# A minibinder and a YbjN domain, question by question

Our starting design is an 80-residue minibinder that lays its second helix across the strands of a YbjN domain-containing protein from Actinomycetota. One end of that helix reaches the target's helices, while the binder's opening loop and third helix add flanking contacts.

Target sequence: MSEIWAEADRGILARQIDEWLATYKENNSLCLEVGRDPDDDMHWFVRMKGEEKEFTTVWLTLGQRTLQYETYVMPAPEENAESLYEQALRRNNKLVGAAFSIGIEDALFLRGELLIASVSEPELDRVLGTLYATVERHFPVLIRIGFASRFAS

Starting binder: KVEFSLESKTGKEAKKILRKAFKEKAKENGLPTGEKMFDDFLNYVYFFISDGKKEFESFDEAIDYALELLEKFVERLKRR

Nothing here is measured; every structure and effect is predicted. Each round mutates the best design so far, and only improvements are carried forward.

## The binder's outer loops

Q: Does leucine 6 to phenylalanine affect binding?

A: Not appreciably, in the prediction. In the opening loop, Leu6 touches target Arg47 and Phe55. The larger ring keeps only Phe55, and leucine stays.

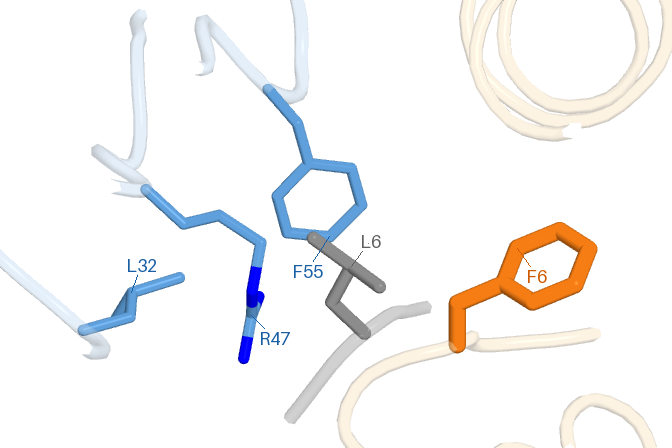
Leucine 6 to phenylalanine beside target Arg47 and Phe55, with the old side chain gray, the new one orange and target residues blue. In every panel, a dashed line is a polar contact in that particular model; the text follows the consensus of the predictions, so the two can differ.

Q: Is arginine 80 to lysine favourable or unfavourable?

A: Neither; it is modelled as neutral. Either positive side chain at the binder's tail forms a salt bridge with target Asp106.

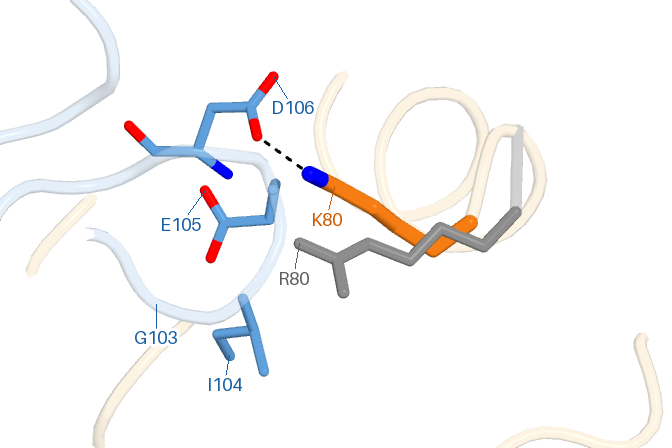
Arginine 80 to lysine near target Glu105 and Asp106.

## Across the target's strands

Q: If asparagine 43 to proline is the only difference, does binding remain the same?

A: No, predicted binding falls sharply. Asn43, midway along the second helix, hydrogen-bonds to target Lys53 and touches Phe55 and Tyr72. Proline keeps only Tyr72, and binder Asp39 loses its bonds to target Arg47 and Trp59. Proline cannot donate a backbone hydrogen bond, so it may distort the helix.

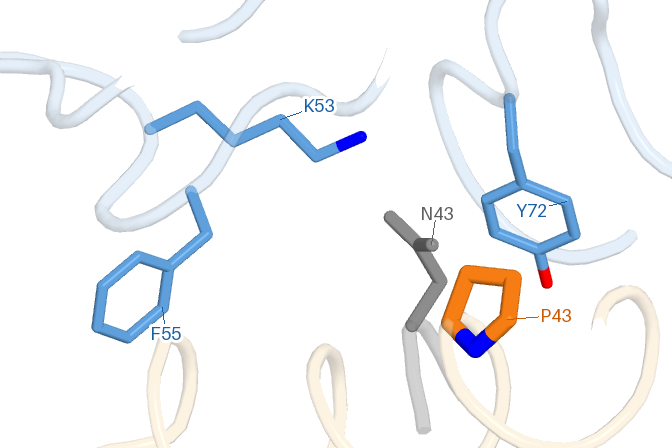
Asparagine 43 to proline beside target Lys53, Phe55 and Tyr72.

Q: True or false: lysine 15 to glutamate makes a weaker binder?

A: False, predicted binding strengthens. Lys15, in the first helix, holds a positive charge near target Arg47. Glutamate forms a salt bridge there, probably turning repulsion into attraction. We carry Glu15 forward.

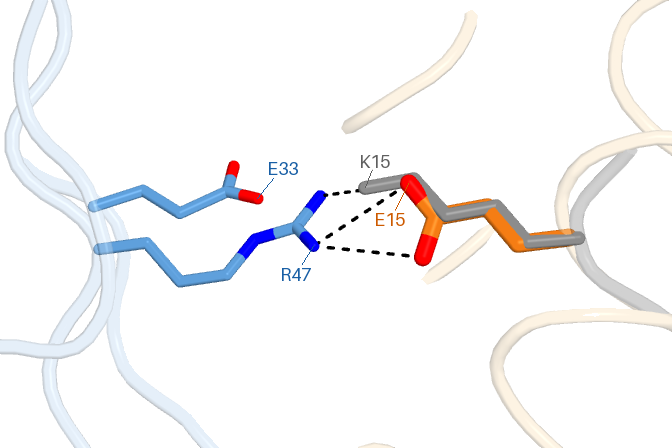
Lysine 15 to glutamate near target Glu33 and Arg47.

Q: Is aspartate 40 to tyrosine likely to hurt?

A: No, the computed interaction stays about the same. Both residues lie against target Tyr72, Ile104 and Phe109 from the second helix. Tyrosine also reaches Trp59 and hydrogen-bonds to Glu70, but binder Lys36 loses its packing against that glutamate, perhaps offsetting the gain.

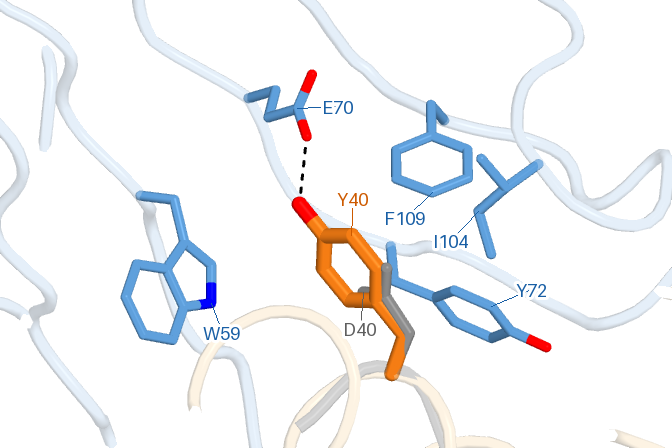
Aspartate 40 to tyrosine among target Trp59, Glu70 and Tyr72.

## Against the target's helices

Q: Does aspartate 51 to isoleucine affect binding?

A: It seems to: predicted binding improves. At the end of the second helix, Asp51 touches target Phe139, whereas isoleucine meets Phe147, Arg150 and Phe151. This largely aromatic patch probably suits a hydrocarbon better than a charge that prefers water. Ile51 joins the best design so far.

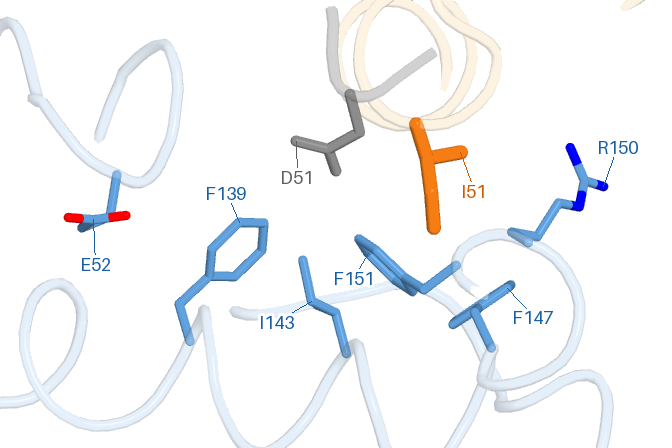
Aspartate 51 to isoleucine near target Phe139, Phe147, Arg150 and Phe151.

Q: Is phenylalanine 47 to leucine favourable or unfavourable?

A: Unfavourable, by prediction. One turn back from Ile51, both side chains touch target Pro75, Phe139, Ile143 and Phe147, so the contacts alone do not explain the loss. The ring may fill the space better.

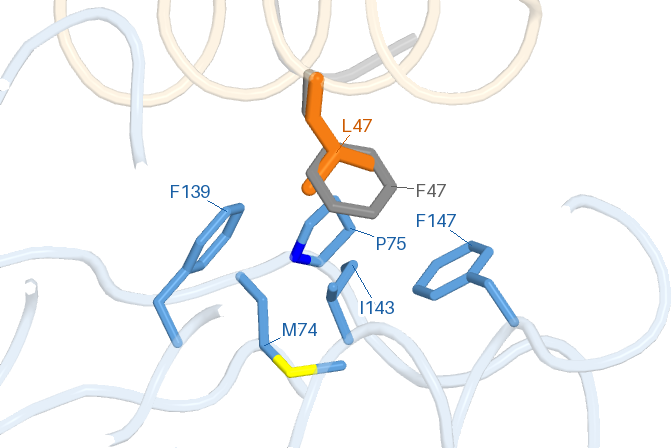
Phenylalanine 47 to leucine among target Pro75, Phe139, Ile143 and Phe147.

## The second helix and its flanks

Q: With Ile51 in place, does aspartate 40 to tyrosine alone leave binding the same?

A: Yes, predicted binding holds about level. Tyrosine again adds target Trp59 and Glu70, while binder Lys36 fits less closely against Glu70. Aspartate stays.

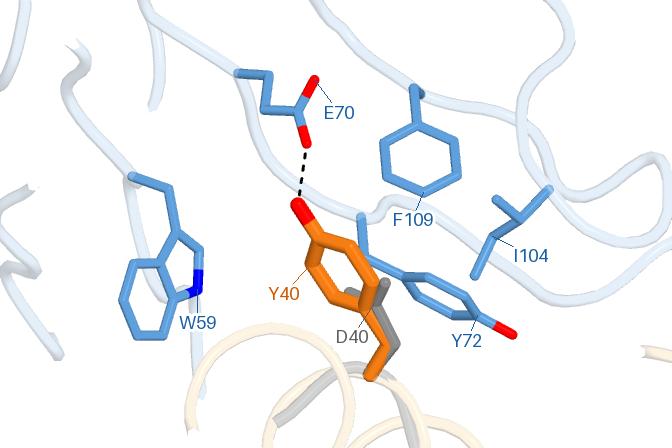
Aspartate 40 to tyrosine beside target Trp59, Glu70 and Phe109.

Q: True or false: glutamate 3 to aspartate, glycine 34 to serine, aspartate 40 to lysine and tyrosine 44 to phenylalanine together weaken binding?

A: False; modelled binding barely shifts. Loop residues Asp3 and Ser34 make no lasting contact. Lys40 keeps target Tyr72, Ile104 and Phe109 despite the reversed charge, and Phe44 keeps target Pro75.

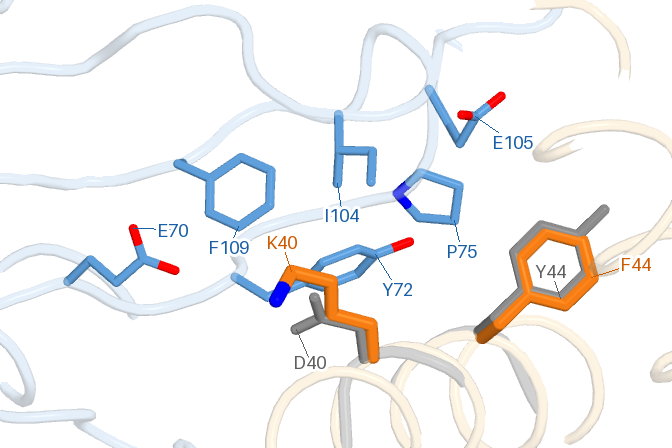
Aspartate 40 to lysine and tyrosine 44 to phenylalanine near target Tyr72, Pro75 and Ile104.

Q: Are leucine 6 to arginine, leucine 42 to phenylalanine, phenylalanine 47 to serine and leucine 77 to phenylalanine likely to hurt?

A: Yes, they are expected to. Arg6 brings like charge near target Arg47, which loses its salt bridge to binder Glu15. Little Ser47 keeps target Pro75 but no longer reaches the helices. Phe42 retains target Phe55, while Phe77, in the third helix, keeps target Ile104 and loses Glu105. Arg6 and Ser47 are plausible causes, though neither is tested alone.

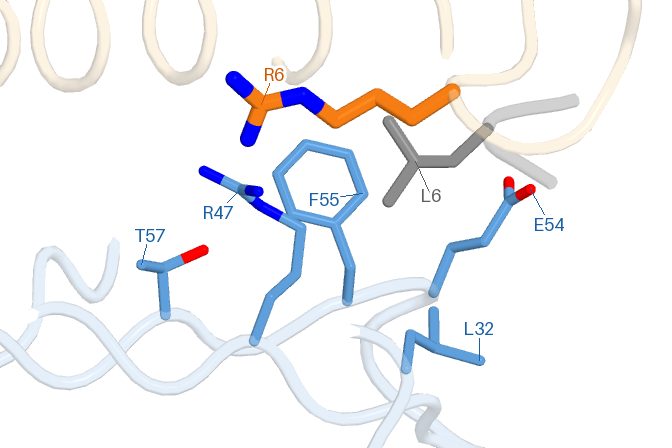
Leucine 6 to arginine beside target Arg47 and Phe55.

Q: Do lysine 36 to glutamate, aspartate 40 to asparagine, leucine 42 to glutamate and phenylalanine 47 to tryptophan affect binding?

A: They seem to: predicted binding weakens. Glu36 gains a hydrogen bond to target His43 but replaces the salt bridge to target Glu70 with like charges. Glu42 lets go of target Phe55, while Asn40 and Trp47 keep the old partners. Repulsion, lost packing or tryptophan's bulk could each contribute.

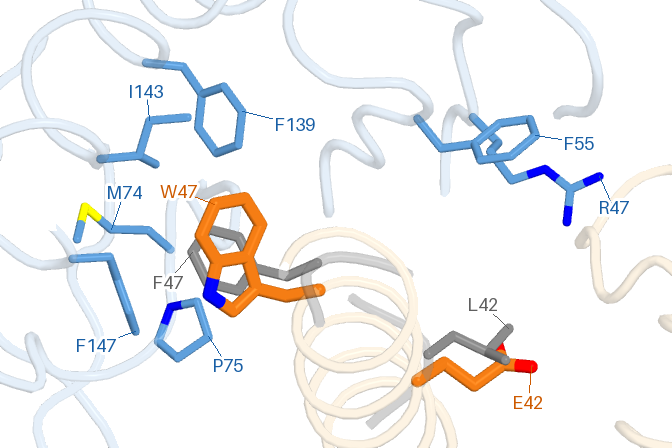
Phenylalanine 47 to tryptophan and leucine 42 to glutamate near target Phe55, Pro75 and Phe139.

Q: Is tyrosine 44 to phenylalanine, by itself, favourable or unfavourable?

A: Neither; the prediction looks neutral. Both rings rest on target Pro75, suggesting that the hydroxyl adds little.

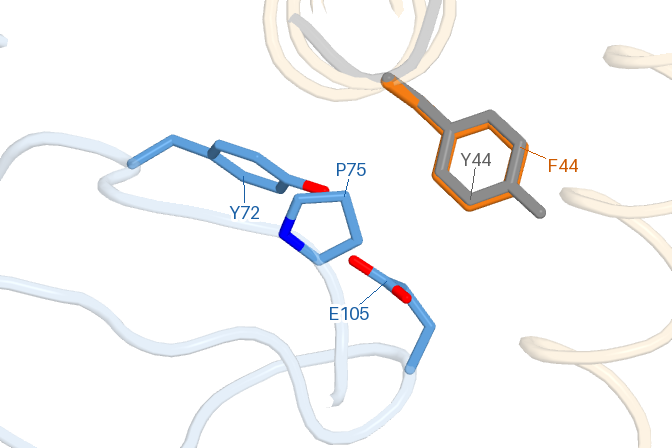
Tyrosine 44 to phenylalanine beside target Pro75.

Q: With lysine 36 to arginine, asparagine 43 to glutamate, tyrosine 44 to tryptophan and arginine 76 to methionine, does binding remain the same?

A: No, it is predicted to decrease. Arg36 still pairs with target Glu70 but loses His43. Glu43 forms a salt bridge with target Lys53 but leaves Phe55, and Trp44 keeps target Pro75. In the third helix, Met76 gives up a salt bridge and a hydrogen bond to target Glu105. We cannot single out one cause.

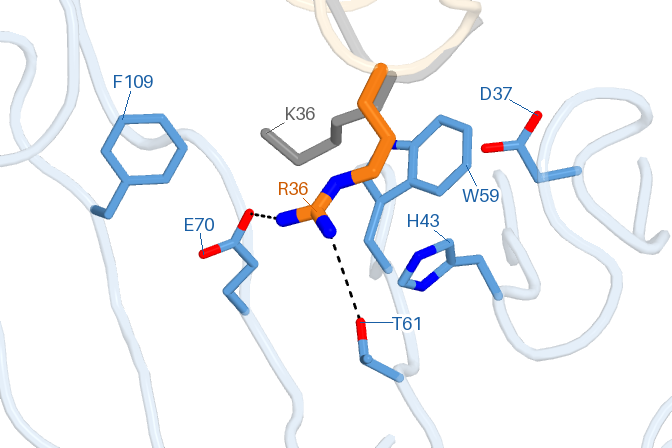
Lysine 36 to arginine near target His43, Trp59 and Glu70.

Q: True or false: leucine 6 to isoleucine, aspartate 40 to tyrosine, tyrosine 44 to phenylalanine and alanine 62 to glycine make a weaker binder?

A: False, modelled binding strengthens, and all four are kept. Ile6 retains leucine's contacts and also nestles against target Glu54. Tyr40 adds target Trp59 and Glu70, Phe44 stays on target Pro75, and Gly62, in the third helix, has no stable partner on the target. Tyr40 and Phe44 are each neutral alone, so the gain may come from the other mutations or from the combination.

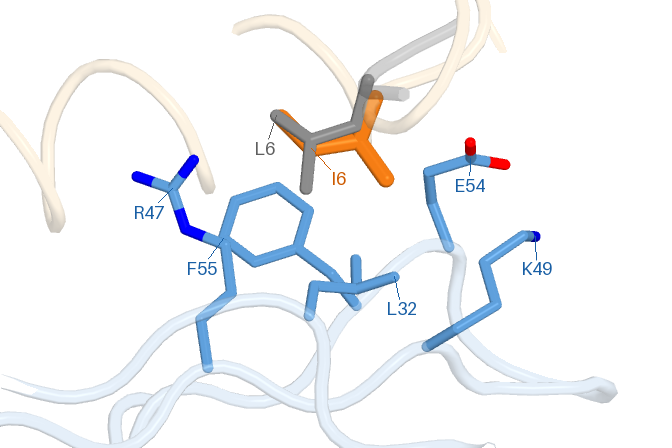
Leucine 6 to isoleucine beside target Arg47, Glu54 and Phe55.

Q: Is phenylalanine 44 to leucine likely to hurt?

A: No, the computed interaction is much the same. Leucine still covers target Pro75, so a ring seems optional, although binder Asp39 loses its salt bridge. Phenylalanine stays.

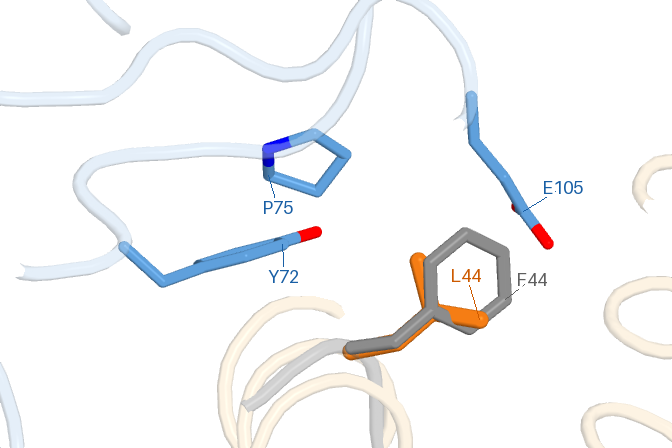
Phenylalanine 44 to leucine near target Tyr72 and Pro75.

Q: Does glutamate 35 to glutamine affect binding?

A: It doesn't appear to in the prediction. At the start of the second helix, both touch target Pro38 and make a backbone hydrogen bond with target Asp39, which needs no side-chain charge. Glutamine also reaches target Trp59, without evident benefit.

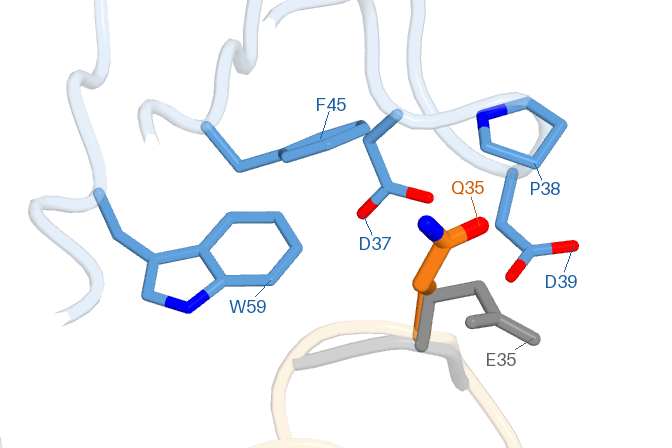
Glutamate 35 to glutamine beside target Pro38, Asp39 and Trp59.

Q: Are glutamate 7 to glutamine, lysine 36 to arginine, leucine 42 to methionine and phenylalanine 48 to leucine favourable or unfavourable together?

A: Unfavourable, as modelled. Gln7 keeps target Leu32 and Lys49, but Arg36 lacks the salt bridge to target Glu70, and Met42 leaves target Phe55. Where Phe48 presses against target Pro75, Phe147 and Arg150, leucine only grazes that region. Binder Glu15 also loses its salt bridge. Any of these losses could matter.

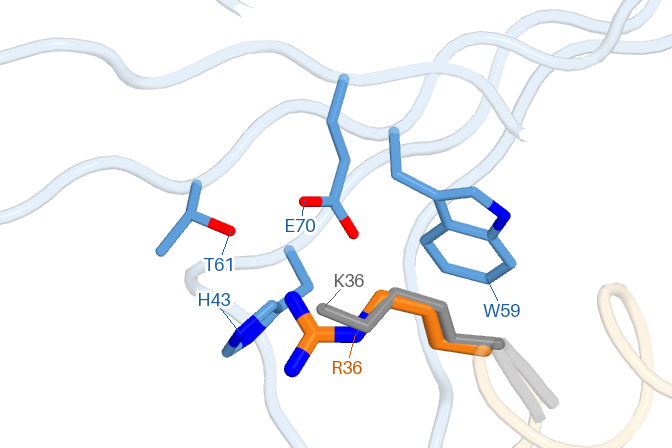
Lysine 36 to arginine beside target Trp59 and Glu70.

## The whole interface

The best design overall carries Ile6, Glu15, Tyr40, Phe44, Ile51 and Gly62. It is predicted to be far better than the start, with a confidently modelled interface.

Final binder: KVEFSIESKTGKEAEKILRKAFKEKAKENGLPTGEKMFDYFLNFVYFFISIGKKEFESFDEGIDYALELLEKFVERLKRR

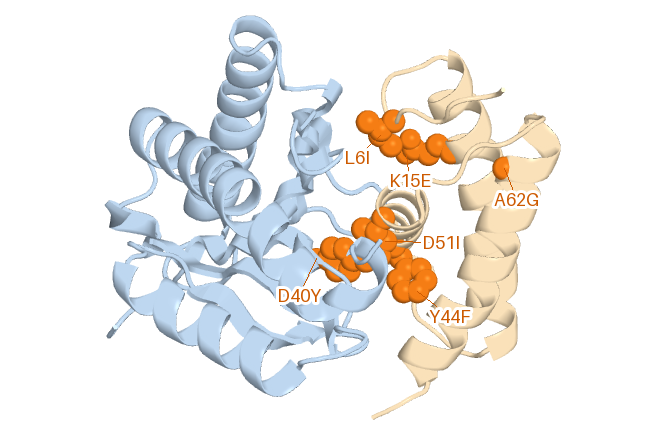
The final complex, with the target pale blue, the binder pale orange and side chains that differ from the start as orange spheres.

So what does this target want? The predictions favour hydrophobic side chains against its helices: phenylalanine at binder position 47, isoleucine at 51 and, less certainly, phenylalanine at 48. Across its strands, they favour binder Glu15 opposite target Arg47 and an undisturbed helix at Asn43. The best design also pairs binder Asp39 with target Arg47 and binder Lys36 with target Glu70, and sets Ile6 and Leu42 against target Phe55. Binder positions 35, 40, 44 and 80 tolerate the single mutations tried.

Above all, the predictions discourage proline at 43, followed by a smaller side chain at 47 and positive charge near target Arg47. Negative charge at 36 is also suspect, though it appears only alongside other mutations.